Interviewer: The target is a bacterial polymerase beta nucleotidyltransferase domain-containing protein.

Target sequence: MESLITKEKIQEIADKIAKAYKPKKIILFGSWAWGKPNKNSDADLFIIKDENKSQIEMMREVDRILCDRDIPVDILVYKPEQLEKRKTLGDPFILKIINSGKVLYEY

Starting minibinder: SEEEEIRRRIEALMREAEELISEVKRLGQERPADIFMDDLREIKDAYNKAPPDLLPYVERAIKILVRAVKEFIEEVKAQ

How does this design sit?

Designer: Every structure and binding effect here is computed, not measured. The binder's helix 2 lies along the target's R86, D91 and P92. Its helix 3 runs from target I56, M59, R60 and D63, past L76 and F93, to K96, mixing hydrophobic packing with salt bridges.

Interviewer: What does L40V/V58A do?

Designer: It is expected to enhance affinity, and becomes the parent sequence. Position 40 in helix 2 has no lasting target contact either way. In helix 3, A58 only grazes target I56, where valine packed. Binder Y57 now reaches I56, L54 reaches target E57, and P32 meets target P92. The smaller side chain may let its neighbours settle closer.

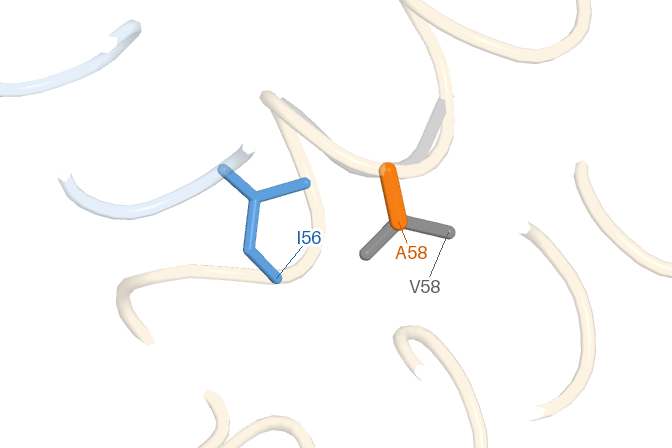
V58A beside target I56, with the old side chain gray, the new one orange and target residues blue. Each close-up shows one of several predicted models, with close polar atoms joined by dashes; only those that persist from model to model count as bonds in the text.

Interviewer: And D53E/F72T?

Designer: Predicted affinity is much lower than the parent sequence's. At opposite ends of helix 3, E53 touches target R60 without aspartate's salt bridge, and T72 nearly loses target P92. Aromatic rings pack well against proline, so removing the phenylalanine may be costly.

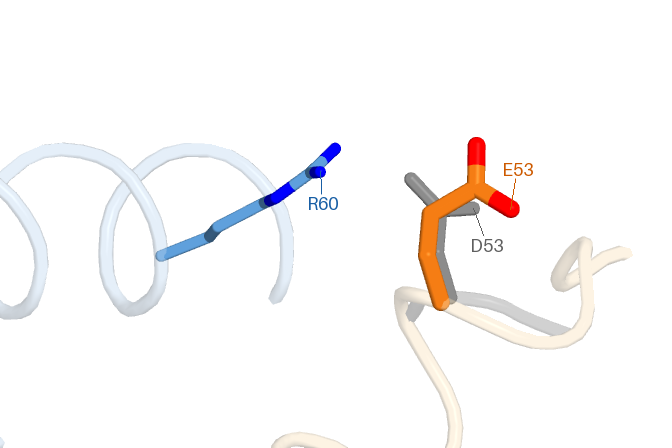
D53E beside target R60.

Interviewer: How does R67W/A68Q compare?

Designer: It ranks far lower. Tryptophan trades salt bridges with target D44 and D74 for packing on F93, while glutamine keeps alanine's F93 contact and hydrogen bonds to target Y78. The binder shifts, losing hydrogen bonds from helix 2 to target L89 and R86. Two larger side chains may crowd this spot.

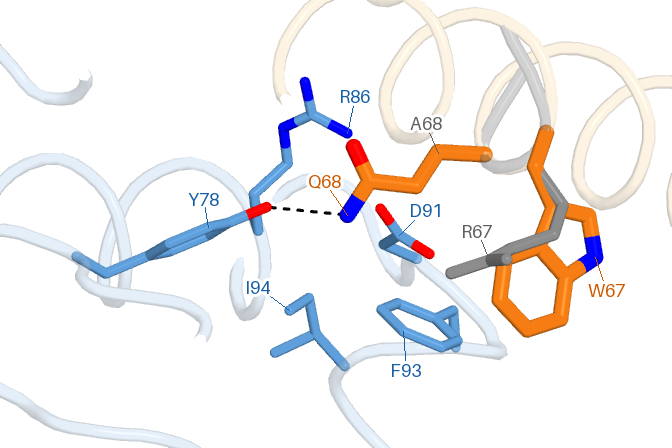
R67W/A68Q near target Y78, R86, D91 and F93, with the old binder laid onto the new pose.

Interviewer: What about A68P/E71D?

Designer: That pair is expected to reduce affinity sharply. P68 still meets target F93, and D71 loses glutamate's faint contact with target W34 and K96. Binder P32 also leaves target P92. Proline lacks a backbone amide hydrogen, so it plausibly distorts helix 3.

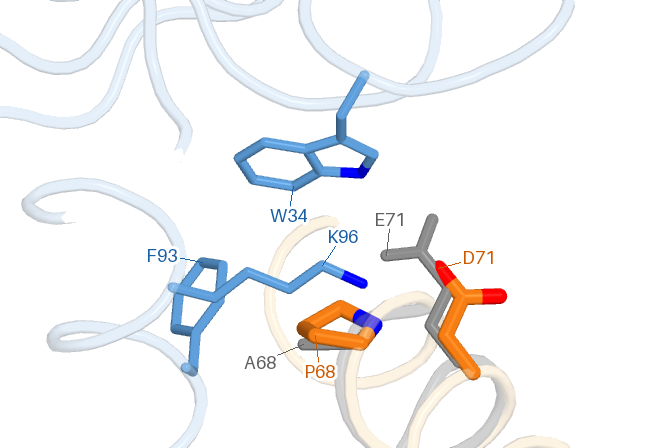
A68P/E71D near target W34, F93 and K96.

Interviewer: What happens with I35L/L54F?

Designer: The design ranks lower. In helix 2, L35 keeps the backbone hydrogen bond to target R86 but swaps P92 for L89. F54 touches target I56, E57 and R60, just as leucine did. Elsewhere, binder D38 loses its salt bridge to R86, and I64 leaves target F93.

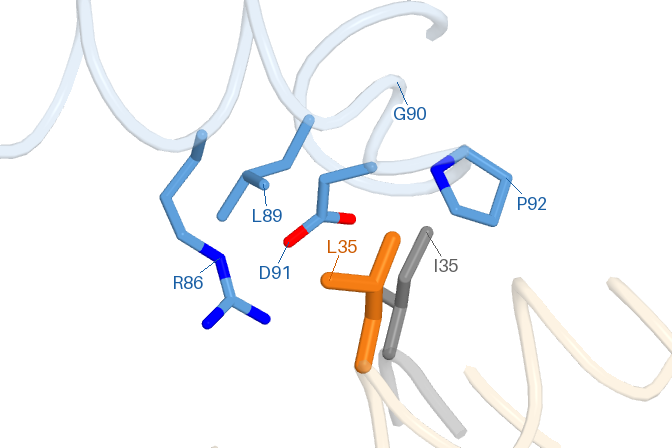
I35L beside target R86, L89, D91 and P92.

Interviewer: And A46F/Y57E?

Designer: Predicted affinity is far lower. F46 in helix 2 packs against target I56, which alanine only brushed. Tyrosine 57, however, covered target I56, M59, R60 and D63, hydrogen bonding to D63. Glutamate keeps only the M59 packing and puts a negative charge near that aspartate, a likely source of repulsion.

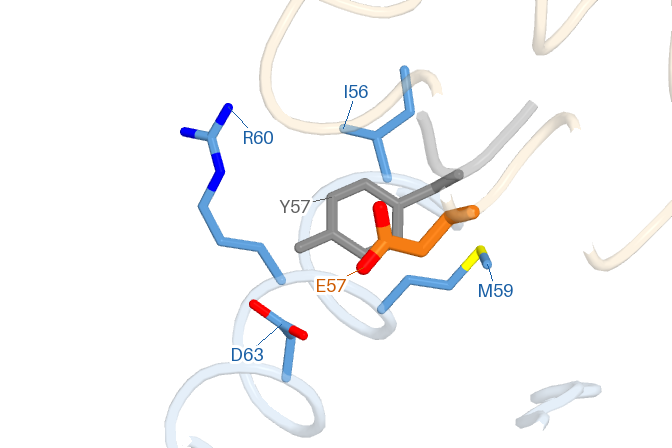
Y57E among target I56, M59, R60 and D63.

Interviewer: How does Y57W/A68H fare?

Designer: It ranks below the parent sequence. Tryptophan covers the same target residues as tyrosine but loses the hydrogen bond to D63. Histidine touches target F93, as alanine did, while binder P32 and E75 lose packing on target P92 and K96. Either the missing hydroxyl or extra bulk at 68 could be responsible.

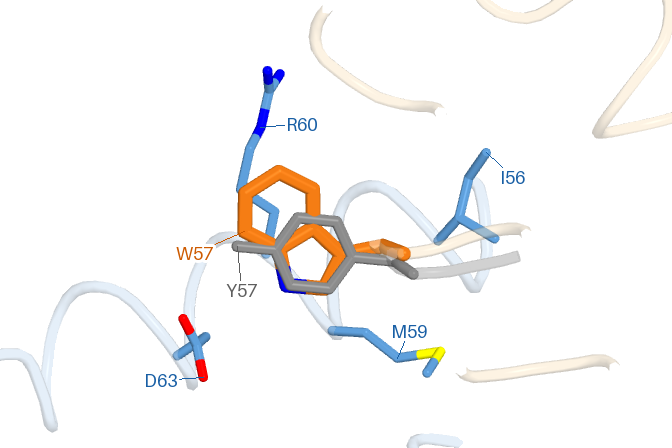
Y57W among target I56, M59, R60 and D63.

Interviewer: What about I35L/D53V?

Designer: Predicted affinity is about unchanged, so the parent sequence stays. This time L35 adds target L89 while keeping P92. V53 packs against target R60 in place of the salt bridge, which therefore looks dispensable. That casts suspicion on F72T and L54F in the earlier pairs, though neither is tested alone.

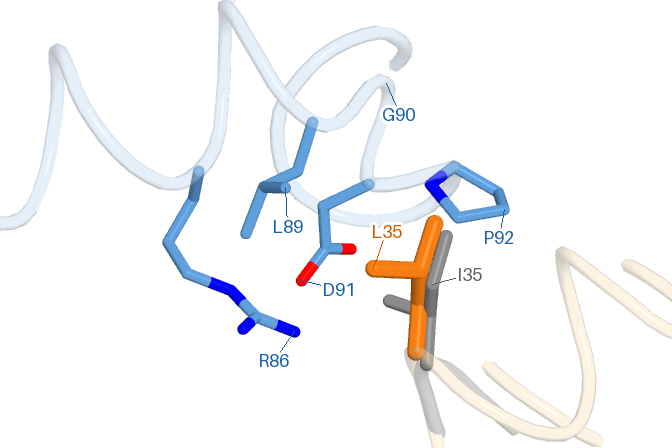
I35L beside target R86, L89, D91 and P92.

Interviewer: And L54F/I64T?

Designer: This design ranks much lower. F54 again keeps leucine's partners. Isoleucine 64, midway along helix 3, packed against target F29, L76 and F93, and threonine loses F29. The binder shifts and its hydrogen bonds to target L89 and R86 break. A smaller, polar side chain probably suits this hydrophobic patch poorly.

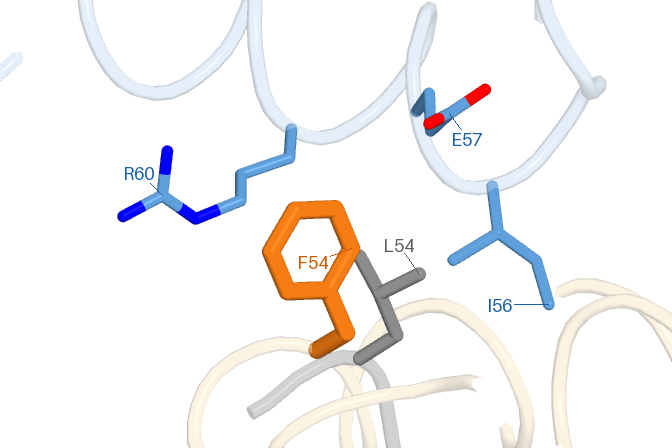
L54F beside target I56, E57 and R60.

Interviewer: What does E42G/E71I do?

Designer: It ranks about level and is not carried forward. Glycine removes a salt bridge from helix 2 to target R86, and I71 only skims target K96, much as glutamate did. Neither glutamate appears essential.

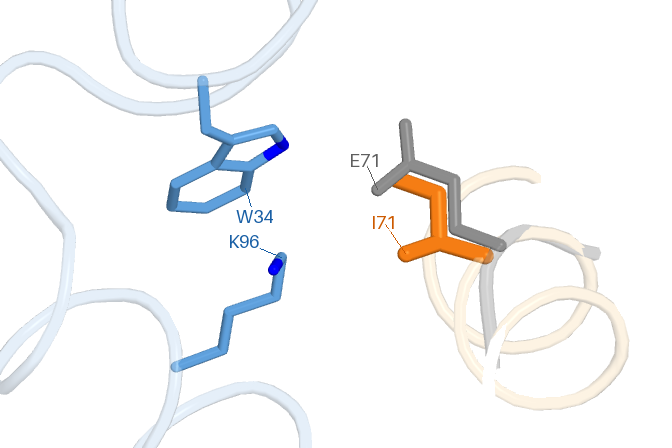
E71I near target W34 and K96.

Interviewer: And R60M/A61L?

Designer: Predicted affinity is higher, making this the new parent sequence. The binder's R60 formed a salt bridge with target D63 but sat near the like charge of target R69. Methionine instead packs against target M59, D74 and I75. Next door, L61 extends alanine's contact with M59 to target Q55 and I56. Added packing and relief from repulsion could both contribute.

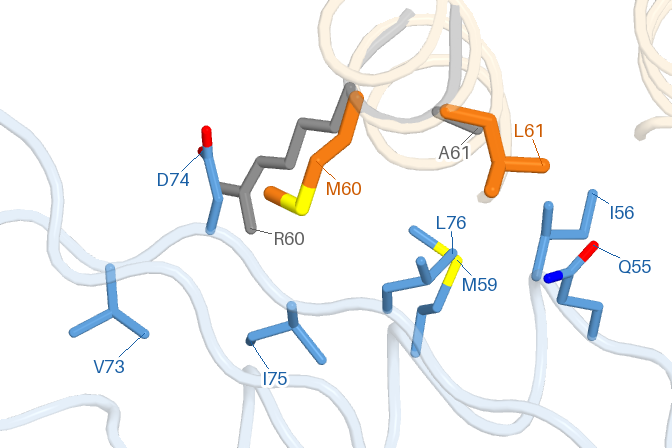
R60M/A61L among target Q55, I56, M59, D74 and I75.

Interviewer: How does D39S/L61E compare with that?

Designer: It ranks about the same, so the parent sequence stands. In helix 2, serine replaces the salt bridge to target R86 with a hydrogen bond and removes a negative charge near target D91. E61 gives up leucine's packing for a hydrogen bond to target Q55. This hints that M60 matters more than L61, although S39 could be masking a loss.

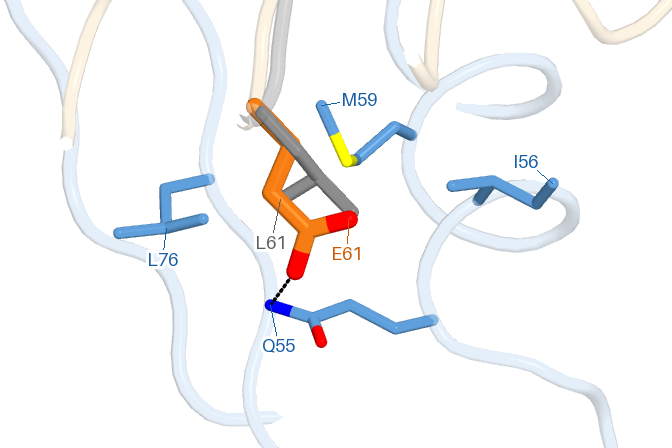
L61E near target Q55, I56 and M59.

Interviewer: What about I35V/I64F?

Designer: These substitutions are expected to reduce affinity. V35 keeps the backbone bond to target R86 but trades P92 for L89. F64 adds target D44 and I75 to isoleucine's contacts, while binder R67 loses its salt bridge to target D74. The ring may intrude on the acidic site, so more contact need not mean a better fit.

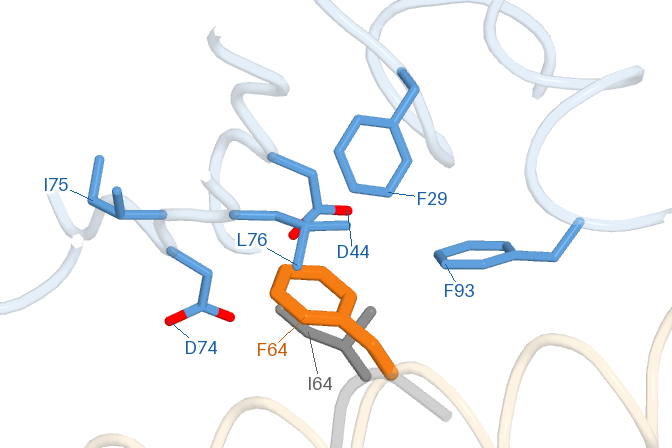
I64F among target F29, D44, D74, I75, L76 and F93.

Interviewer: And D39W/A46V?

Designer: Predicted affinity hardly moves, and the pair is not kept. Tryptophan exchanges the salt bridge to target R86 for packing on F93, while binder E42 pairs with R86, perhaps compensating. V46 packs more fully against target I56 than alanine did.

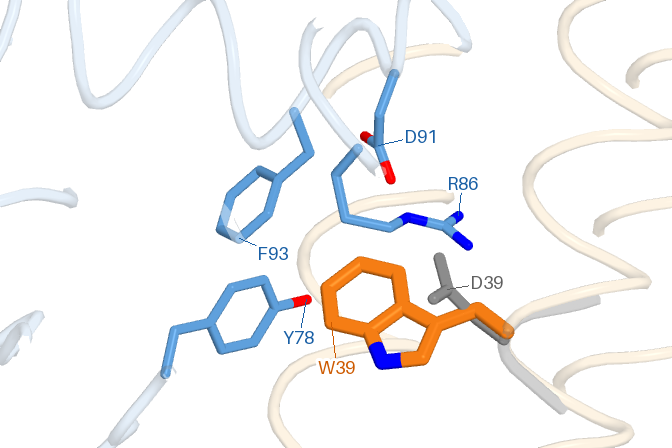
D39W near target Y78, R86, D91 and F93.

Interviewer: What happens with R67F/A68G?

Designer: It ranks alongside the parent sequence without replacing it. Phenylalanine gives up the salt bridges to target D44 and D74 and packs against G30 and F93, while glycine nearly loses F93. Packing can apparently stand in for those charges, perhaps because the small neighbour leaves room for the ring.

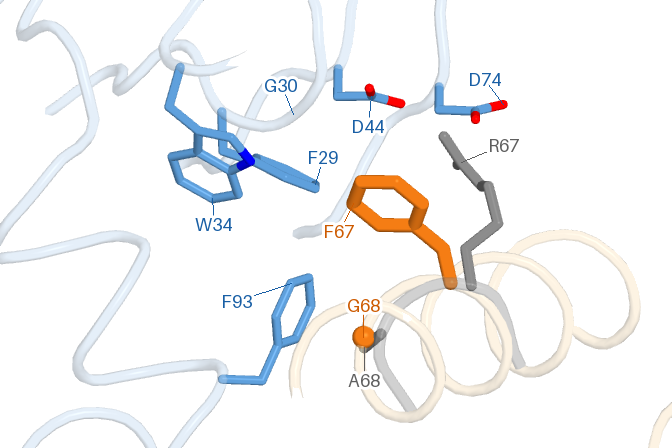
R67F/A68G near target G30, D44, D74 and F93.

Interviewer: And E42A/E71I?

Designer: Predicted affinity is essentially unchanged. Alanine drops the salt bridge that E42 makes with target K85 in this parent sequence, and I71 packs against target K96, which glutamate only brushed. Both positions again look tolerant, and neither substitution is kept.

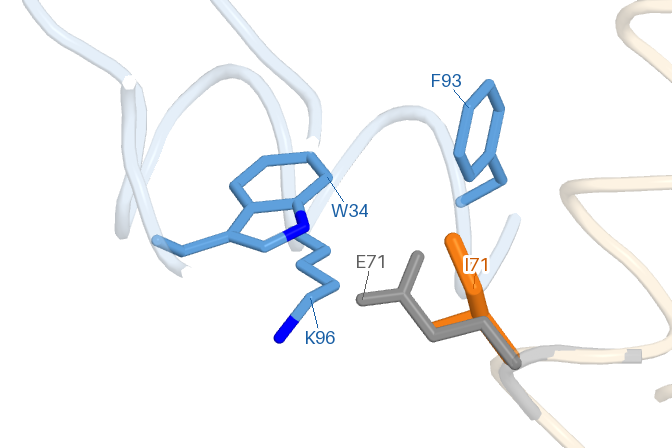
E71I near target W34, F93 and K96.

Interviewer: Which design comes out best overall?

Designer: The one carrying L40V/V58A/R60M/A61L. It ranks far higher than the start, and its interface is predicted with confidence.

Final sequence: SEEEEIRRRIEALMREAEELISEVKRLGQERPADIFMDDVREIKDAYNKAPPDLLPYAEMLIKILVRAVKEFIEEVKAQ

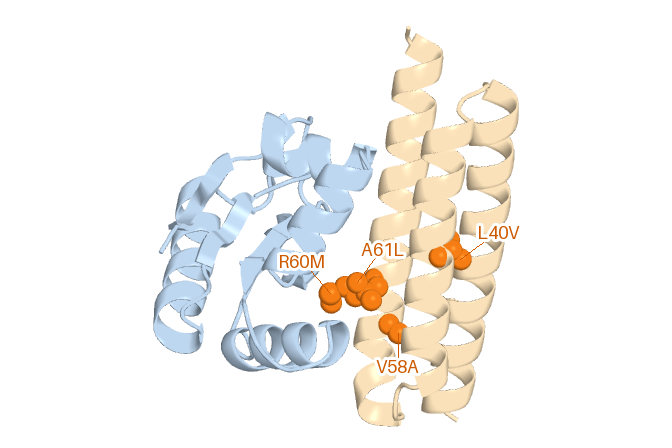
The final complex, target pale blue and binder pale orange, with side chains that differ from the start as orange spheres.

Interviewer: So what does this target want from a binder?

Designer: Substitutions come in pairs, so individual roles are inferences. The predictions favor a well-fitted, largely hydrophobic face on helix 3. That means leucine at 54 against target I56, tyrosine at 57 to pack and hydrogen bond to target D63, and methionine at 60 against target M59 and I75, with a small residue at 58. Leucine works at 61, though glutamate appears tolerated. Further along, they favor isoleucine at 64 on target F29, L76 and F93, a small residue at 68, and phenylalanine at 72 on target P92. On helix 2, isoleucine or leucine at 35 packs by P92 while its backbone bonds to target R86.

The charges at binder 39, 42, 53 and 71 look replaceable, as does arginine 67 when phenylalanine comes with glycine at 68. The predictions disfavor phenylalanine at 54, an acid at 57 facing target D63, threonine or phenylalanine at 64, and bulk or proline at 68.